# Reading a nanobody interface, one swap at a time

The starting design is a 123-residue nanobody modelled against a serine/threonine protein kinase from a Thermoprotei archaeon.

Target sequence, possibly a single domain of the protein: MKINVAKWAKALCYPRCSEEELKARLRELEKLGVEELLEEGRSSIDGLKVLGKGCVGVVVVAVARGAKLALKARRTDADRESLLREAEMLKVANSLGIGPRLIGATRNFLATELIEGEVIEEWFQCNPDASELIRVMRELLWQCFKLDQAGLDHGELSRAGRHILVSKSGAPVIVDFESASLHRKPRNVTSLCQYFLIRGRAAERVVEALGLSDEDKRRVLRLLRDYKRGASEASLKALLRGLKLT

Starting nanobody: EVQLLESGGGEVQPGGSLRLSCAASGFTISNYNMSWYRQAPGKQREWVSVIVRNGATVYAESVKGRFTISRDNAKNTLYLQMSSLRAEDTAVYYCAKSNWGRGDDSGDDHLYWGQGTLVTVKP

Residues are numbered sequentially along each chain, not by an antibody scheme. All structures and binding effects here are computed rather than measured.

The nanobody sets its binding loops, the CDRs, against a target loop running from L182 to P186. In CDR3, W100 rests on the target's K185 and P186, D105 forms a salt bridge with K185, and N99 and L111 meet H183. CDR1's N33 hydrogen-bonds to the backbone of target L182, while CDR2's V50 and V52 lie against that leucine.

Elsewhere, the binder's R53 reaches the backbone of target Q149, and its V58 and W47 lean on a target helix at V92 and E88, respectively. Framework K64 sits near a like charge, target K91.

Each trial makes one swap in the parent, the best binder so far.

## Trial 1: W100Q

Q: W100 in CDR3 lies against target K185 and P186. Is a swap to glutamine a predicted gain, loss or wash?

A: A loss. The variant has no reliable placement on the target, so its contacts cannot be read. Glutamine probably cannot replace the broad ring that covers the proline and the lysine's hydrocarbon stem.

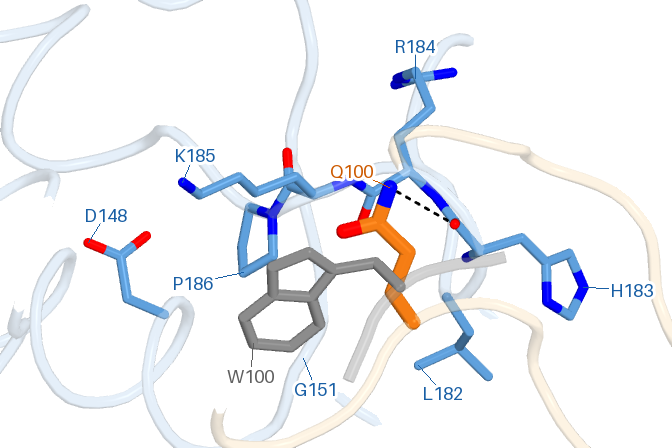
W100Q, with the old side chain in gray, the new one in orange, and target residues including K185 and P186 in blue. These views use one predicted model apiece and draw its polar contacts as dashes; the description keeps to bonds found in a majority of the models.

## Trial 2: N99L

Q: N99 in CDR3 hydrogen-bonds to the backbone of target H183. Does leucine make the modelled association less stable?

A: Yes, it becomes less stable, and the binder's position is uncertain. Leucine is similar in size, but its side chain cannot hydrogen-bond, which may explain the loss.

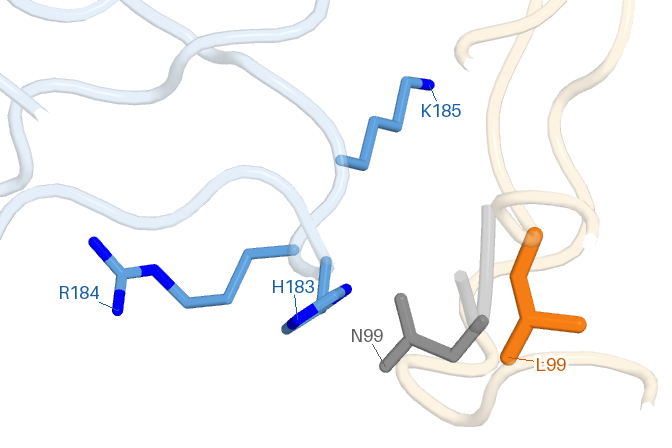
N99L beside target H183, R184 and K185.

## Trial 3: N31R

Q: N31 in CDR1 has no lasting contact with the target. With arginine there, is the binder expected to bind less or more avidly than the parent?

A: More avidly, and N31R is carried forward. The arginine finds no steady partner either, although the binder's D109 now settles against target K185. Any benefit seems indirect.

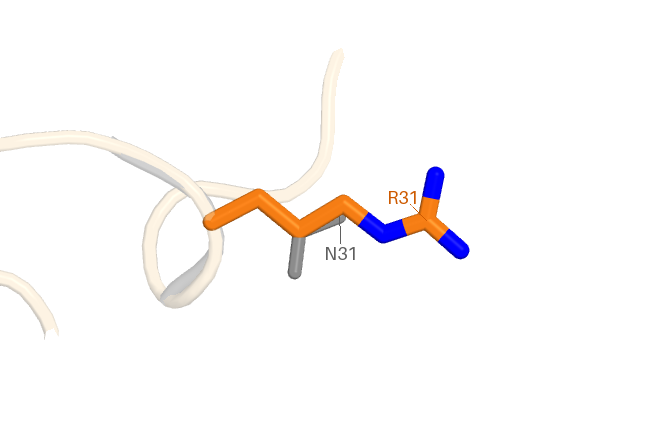
N31R, with the old binder laid onto the new pose and no target residue near enough to draw.

## Trial 4: L111D

Q: In this parent, L111 in CDR3 no longer touches the target consistently. Does aspartate there compromise predicted binding?

A: No, binding is about the same, and the parent stays. The aspartate also makes no steady contact, and the binder's D109 loses its packing against target K185. That contact alone is therefore unlikely to explain the previous gain.

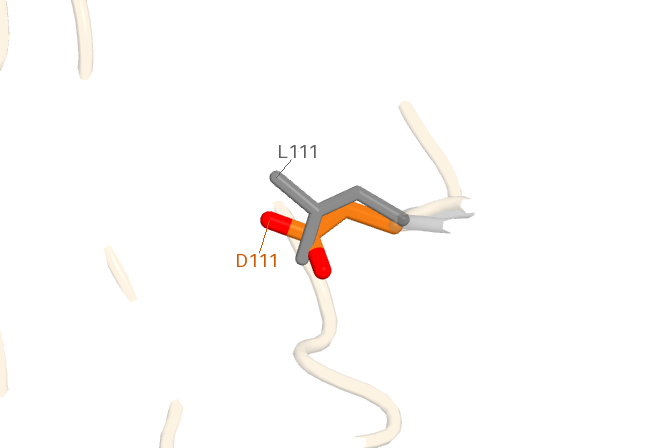
L111D, with no target residue close enough to show.

## Trial 5: G103Y

Q: G103 in CDR3 grazes target Q149, G230, A231 and S232. What happens if it becomes tyrosine?

A: Predicted binding gets far weaker, and no convincing bound arrangement emerges. Glycine can approach a surface closely and bend in unusual ways, so a bulky ring probably crowds the target or distorts CDR3.

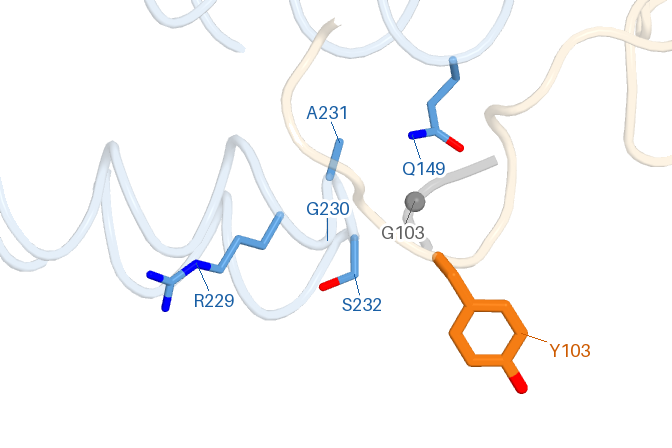
G103Y laid onto the parent's pose, near target Q149 and R229 through S232.

## Trial 6: W100K

Q: The binder's W100 now spans target H183 through P186 and hydrogen-bonds to the R184 backbone. Should a lysine variant bind worse than the parent?

A: Yes, far worse by prediction, with no dependable pose. Lysine lacks the flat ring and brings a positive charge toward target R184 and K185, so repulsion may compound the lost packing.

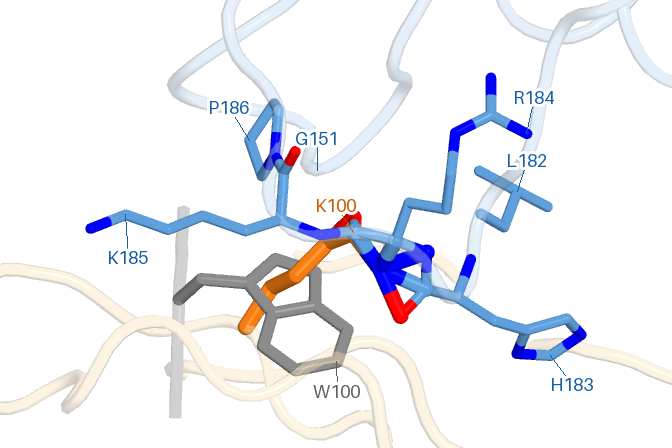
W100K beside target G151 and L182 through P186.

## Trial 7: T57K

Q: T57 in CDR2 only brushes target E88. Is lysine there a gain, a loss or a wash?

A: A predicted loss. The lysine forms no lasting contact, even with the oppositely charged E88. The binder's K64 also ceases to sit near target K91, which ought to help, so the contacts leave this result unexplained.

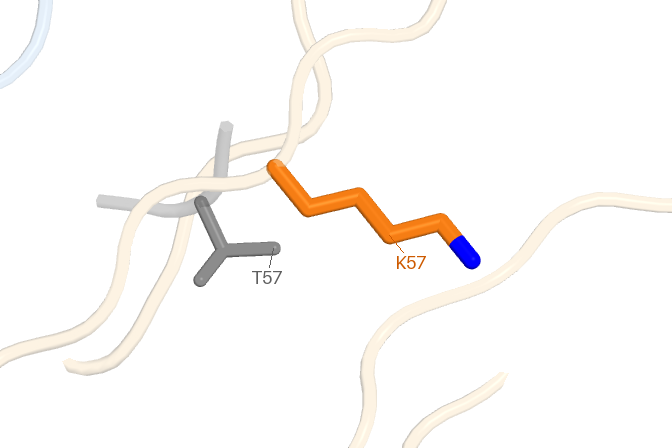
T57K, with no target residue within drawing range.

## Trial 8: G101N

Q: G101 in CDR3 lightly touches target D148 and Q149. Does asparagine make the association less stable?

A: Yes, the computed association is much less stable, and the binder cannot be placed with confidence. There may be no room for a side chain, or the loop may need glycine's flexibility.

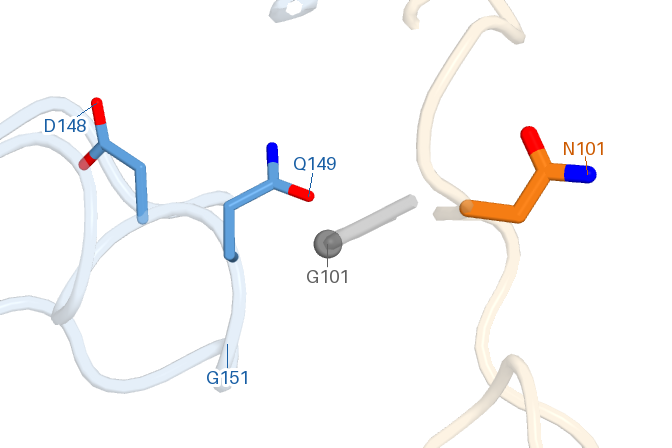
G101N superposed on the parent's pose, beside target D148, Q149 and G151.

## Trial 9: G101T

Q: The same glycine, next to target D148 and Q149, now becomes threonine. Does this variant bind less or more avidly than the parent?

A: Far less avidly, according to the prediction, and again the pose is unresolved. Two differently shaped polar side chains fare alike, which suggests that glycine itself matters here.

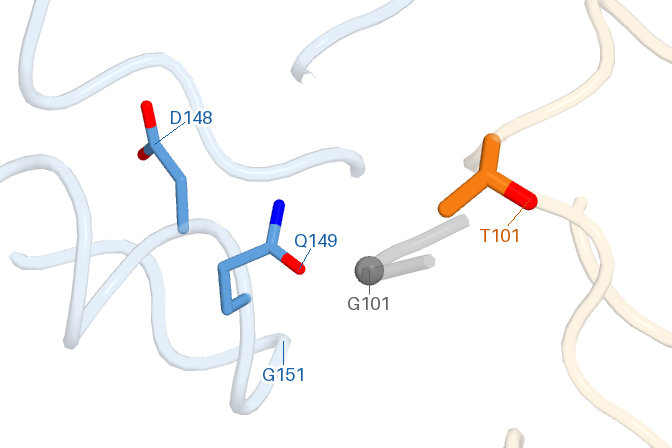
G101T overlaid on the parent's pose, with target D148, Q149 and G151.

## Trial 10: N33Y

Q: In this parent, CDR1's N33 hydrogen-bonds to the backbone of target A150. Does tyrosine compromise binding?

A: Yes, predicted binding is severely compromised, leaving no trustworthy contacts to inspect. A short amide can reach a backbone in tight quarters, where tyrosine probably overshoots and crowds its neighbours.

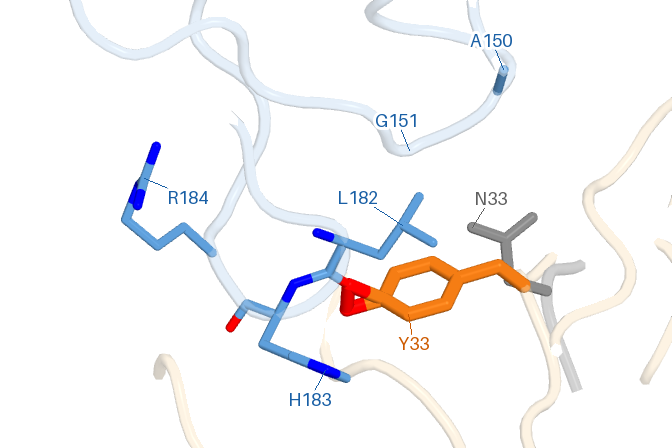
N33Y near target A150, G151 and L182 through R184.

## Trial 11: W100Y

Q: The binder's W100 covers target H183 through P186 and bonds to the R184 backbone. What happens with tyrosine, another aromatic residue?

A: Modelled binding gets weaker, and the binder's placement becomes doubtful. An aromatic ring alone seems insufficient: tryptophan's larger surface and the position of its hydrogen-bonding nitrogen may both matter.

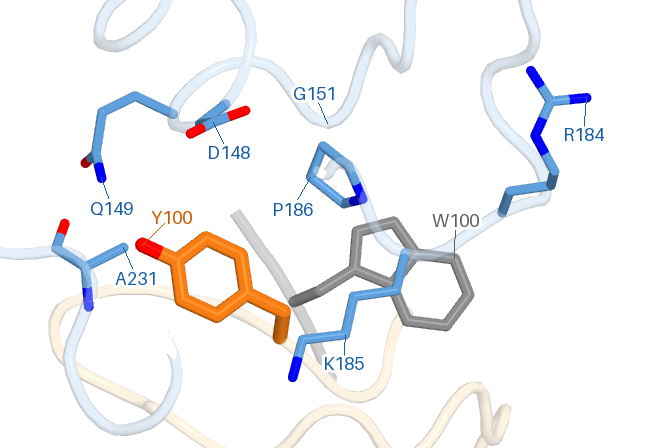
W100Y laid onto the parent's pose, among target residues including Q149, R184, K185 and P186.

## Trial 12: V58N

Q: V58 in CDR2 now rests against E88 on the target helix. Should the asparagine variant bind worse than the parent?

A: Yes, it is expected to bind far worse, and it adopts no clear pose. Although target E88 is charged, its stem and the nearby M89, V92 and L182 offer a greasy surface that probably suits valine better than a polar amide.

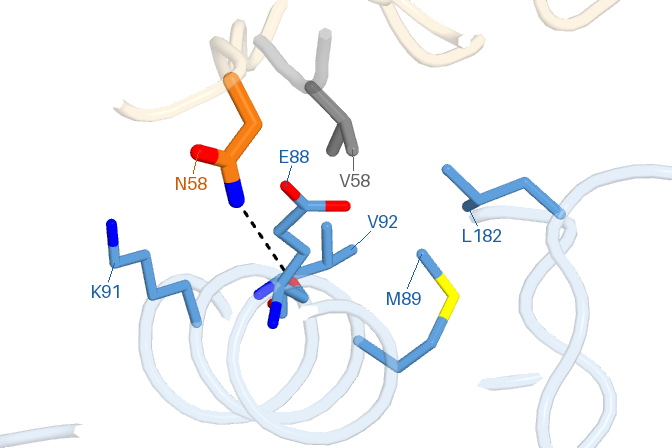
V58N beside target E88, M89, K91, V92 and L182.

## Trial 13: D104G

Q: D104 in CDR3 skims target R229 and G230. Is trimming it to glycine a gain, a loss or a wash?

A: A predicted gain, so D104G joins N31R in the parent. The glycine has no steady target contact in this model, while the binder's V58 picks up target M89. Added flexibility, or one less charge in an acidic loop, may let the binder seat better.

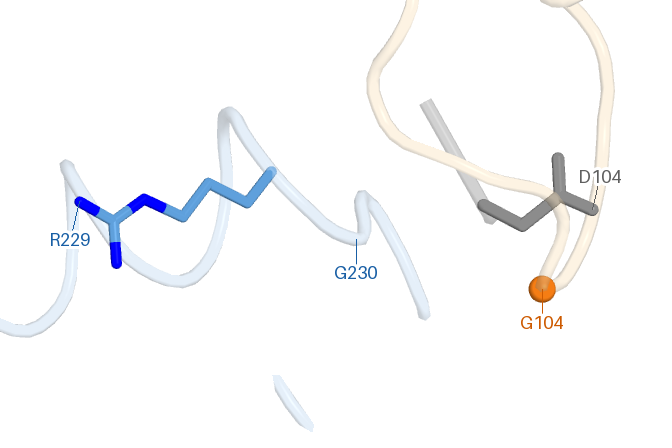
D104G next to target R229 and G230.

## Trial 14: A56V

Q: A56 in CDR2 makes glancing contact with target V92 and S95. Does valine make the association less stable?

A: No, the modelled association becomes more stable, and A56V is kept. Valine touches the same residues just as lightly, and the binder's V58 loses its contact with target M89. Extra nonpolar surface near the helix may help, but the contacts show no clear cause.

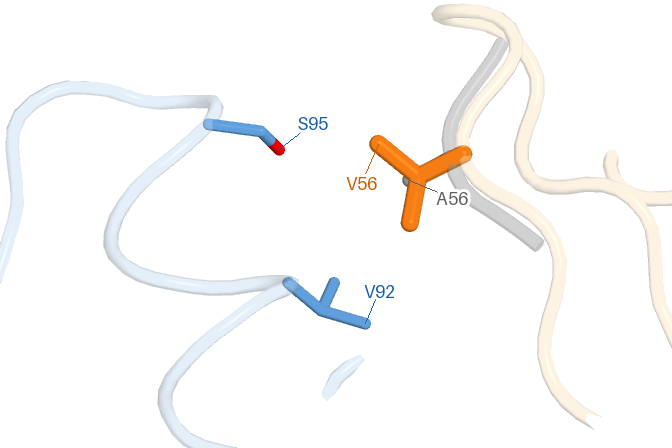
A56V facing target V92 and S95.

## Trial 15: W100T

Q: In the current parent, W100 lies against target G151, R184, K185 and P186. Does a threonine variant bind less or more avidly?

A: Less avidly, as computed. Threonine retains the contact with target G151 but loses those with R184 through P186. As with the other replacements here, the likely problem is too little surface to span the site.

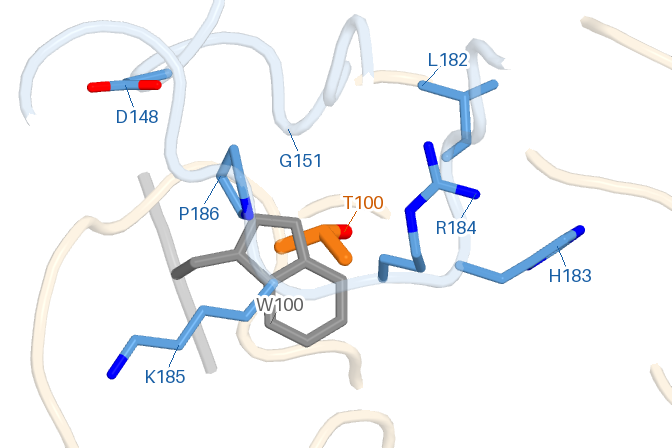
W100T with target D148, G151 and L182 through P186.

## Trial 16: R53N

Q: R53 in CDR2 hydrogen-bonds to both the backbone and the side chain of target Q149. Does asparagine compromise binding?

A: It doesn't; predicted binding strengthens, and R53N enters the parent. Asparagine keeps only the backbone bond. A shorter, neutral side chain may be cheaper to hold in place, outweighing the bond it gives up.

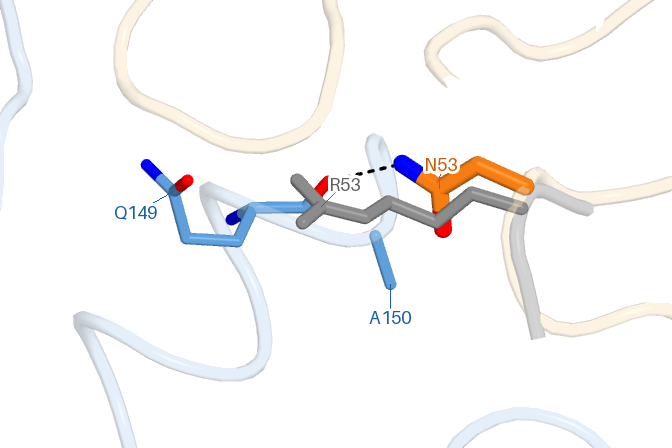
R53N beside target Q149 and A150.

## Trial 17: S106D

Q: S106 in CDR3 sits at the fringe of target K185, K228, R229 and A231. What happens to binding with aspartate there?

A: Predicted binding is roughly unchanged, so the parent stays. The aspartate forms a salt bridge with target K185, but the binder's G103 loses a backbone hydrogen bond to target Q149. The two effects may cancel, and water-exposed salt bridges often add little.

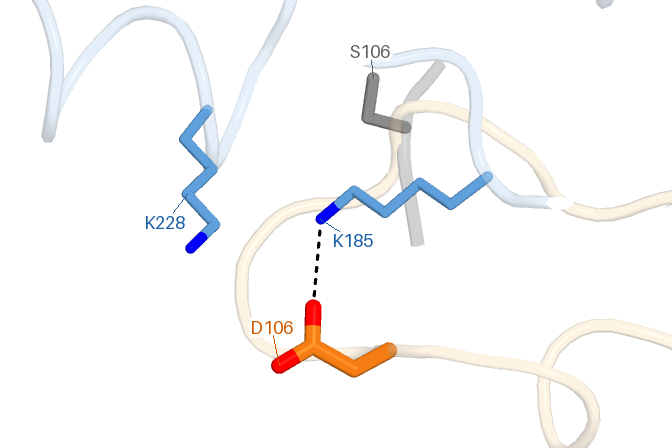
S106D, with the old binder laid onto the new pose near target K185 and K228.

## The resulting design

The best design carries N31R, R53N, A56V and D104G. It is predicted to bind far better than the start, and its interface is modelled with confidence.

Final nanobody: EVQLLESGGGEVQPGGSLRLSCAASGFTISRYNMSWYRQAPGKQREWVSVIVNNGVTVYAESVKGRFTISRDNAKNTLYLQMSSLRAEDTAVYYCAKSNWGRGGDSGDDHLYWGQGTLVTVKP

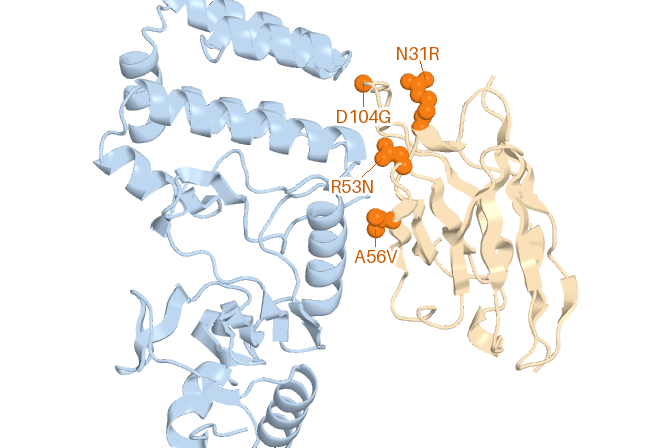
The whole final complex, with the target in pale blue, the binder in pale orange and the side chains that differ from the start as orange spheres.

## What this target wants from a binder

In CDR3, the predictions favor tryptophan at 100, spread across target H183 through P186, over glutamine, lysine, tyrosine or threonine. They also favor glycine at 101, 103 and 104, probably because it lets the backbone approach closely. In the final model, the backbones of G103 and G104 hydrogen-bond to target Q149 and A231, respectively, and the binder's D109 forms a salt bridge with target R187.

Short amides suit the target's exposed backbone. The binder's N33 bonds to target A150 and its N53 to Q149, and asparagine is preferred to leucine at 99.

Along the target helix from E88 to S95, the predictions favor compact nonpolar side chains, with valine at binder positions 56 and 58. The binder's V52 also lies against target V92, its N54 bonds to S95 and its K64 pairs with E88, though no trial tests these.

The swaps to avoid are those that shrink W100, add side chains at 101 or 103, put a large ring at 33 or make 58 polar. Adding a charge near an opposite one, as at binder positions 57 and 106, brings no predicted gain, so close fit appears to be the better guide on this surface.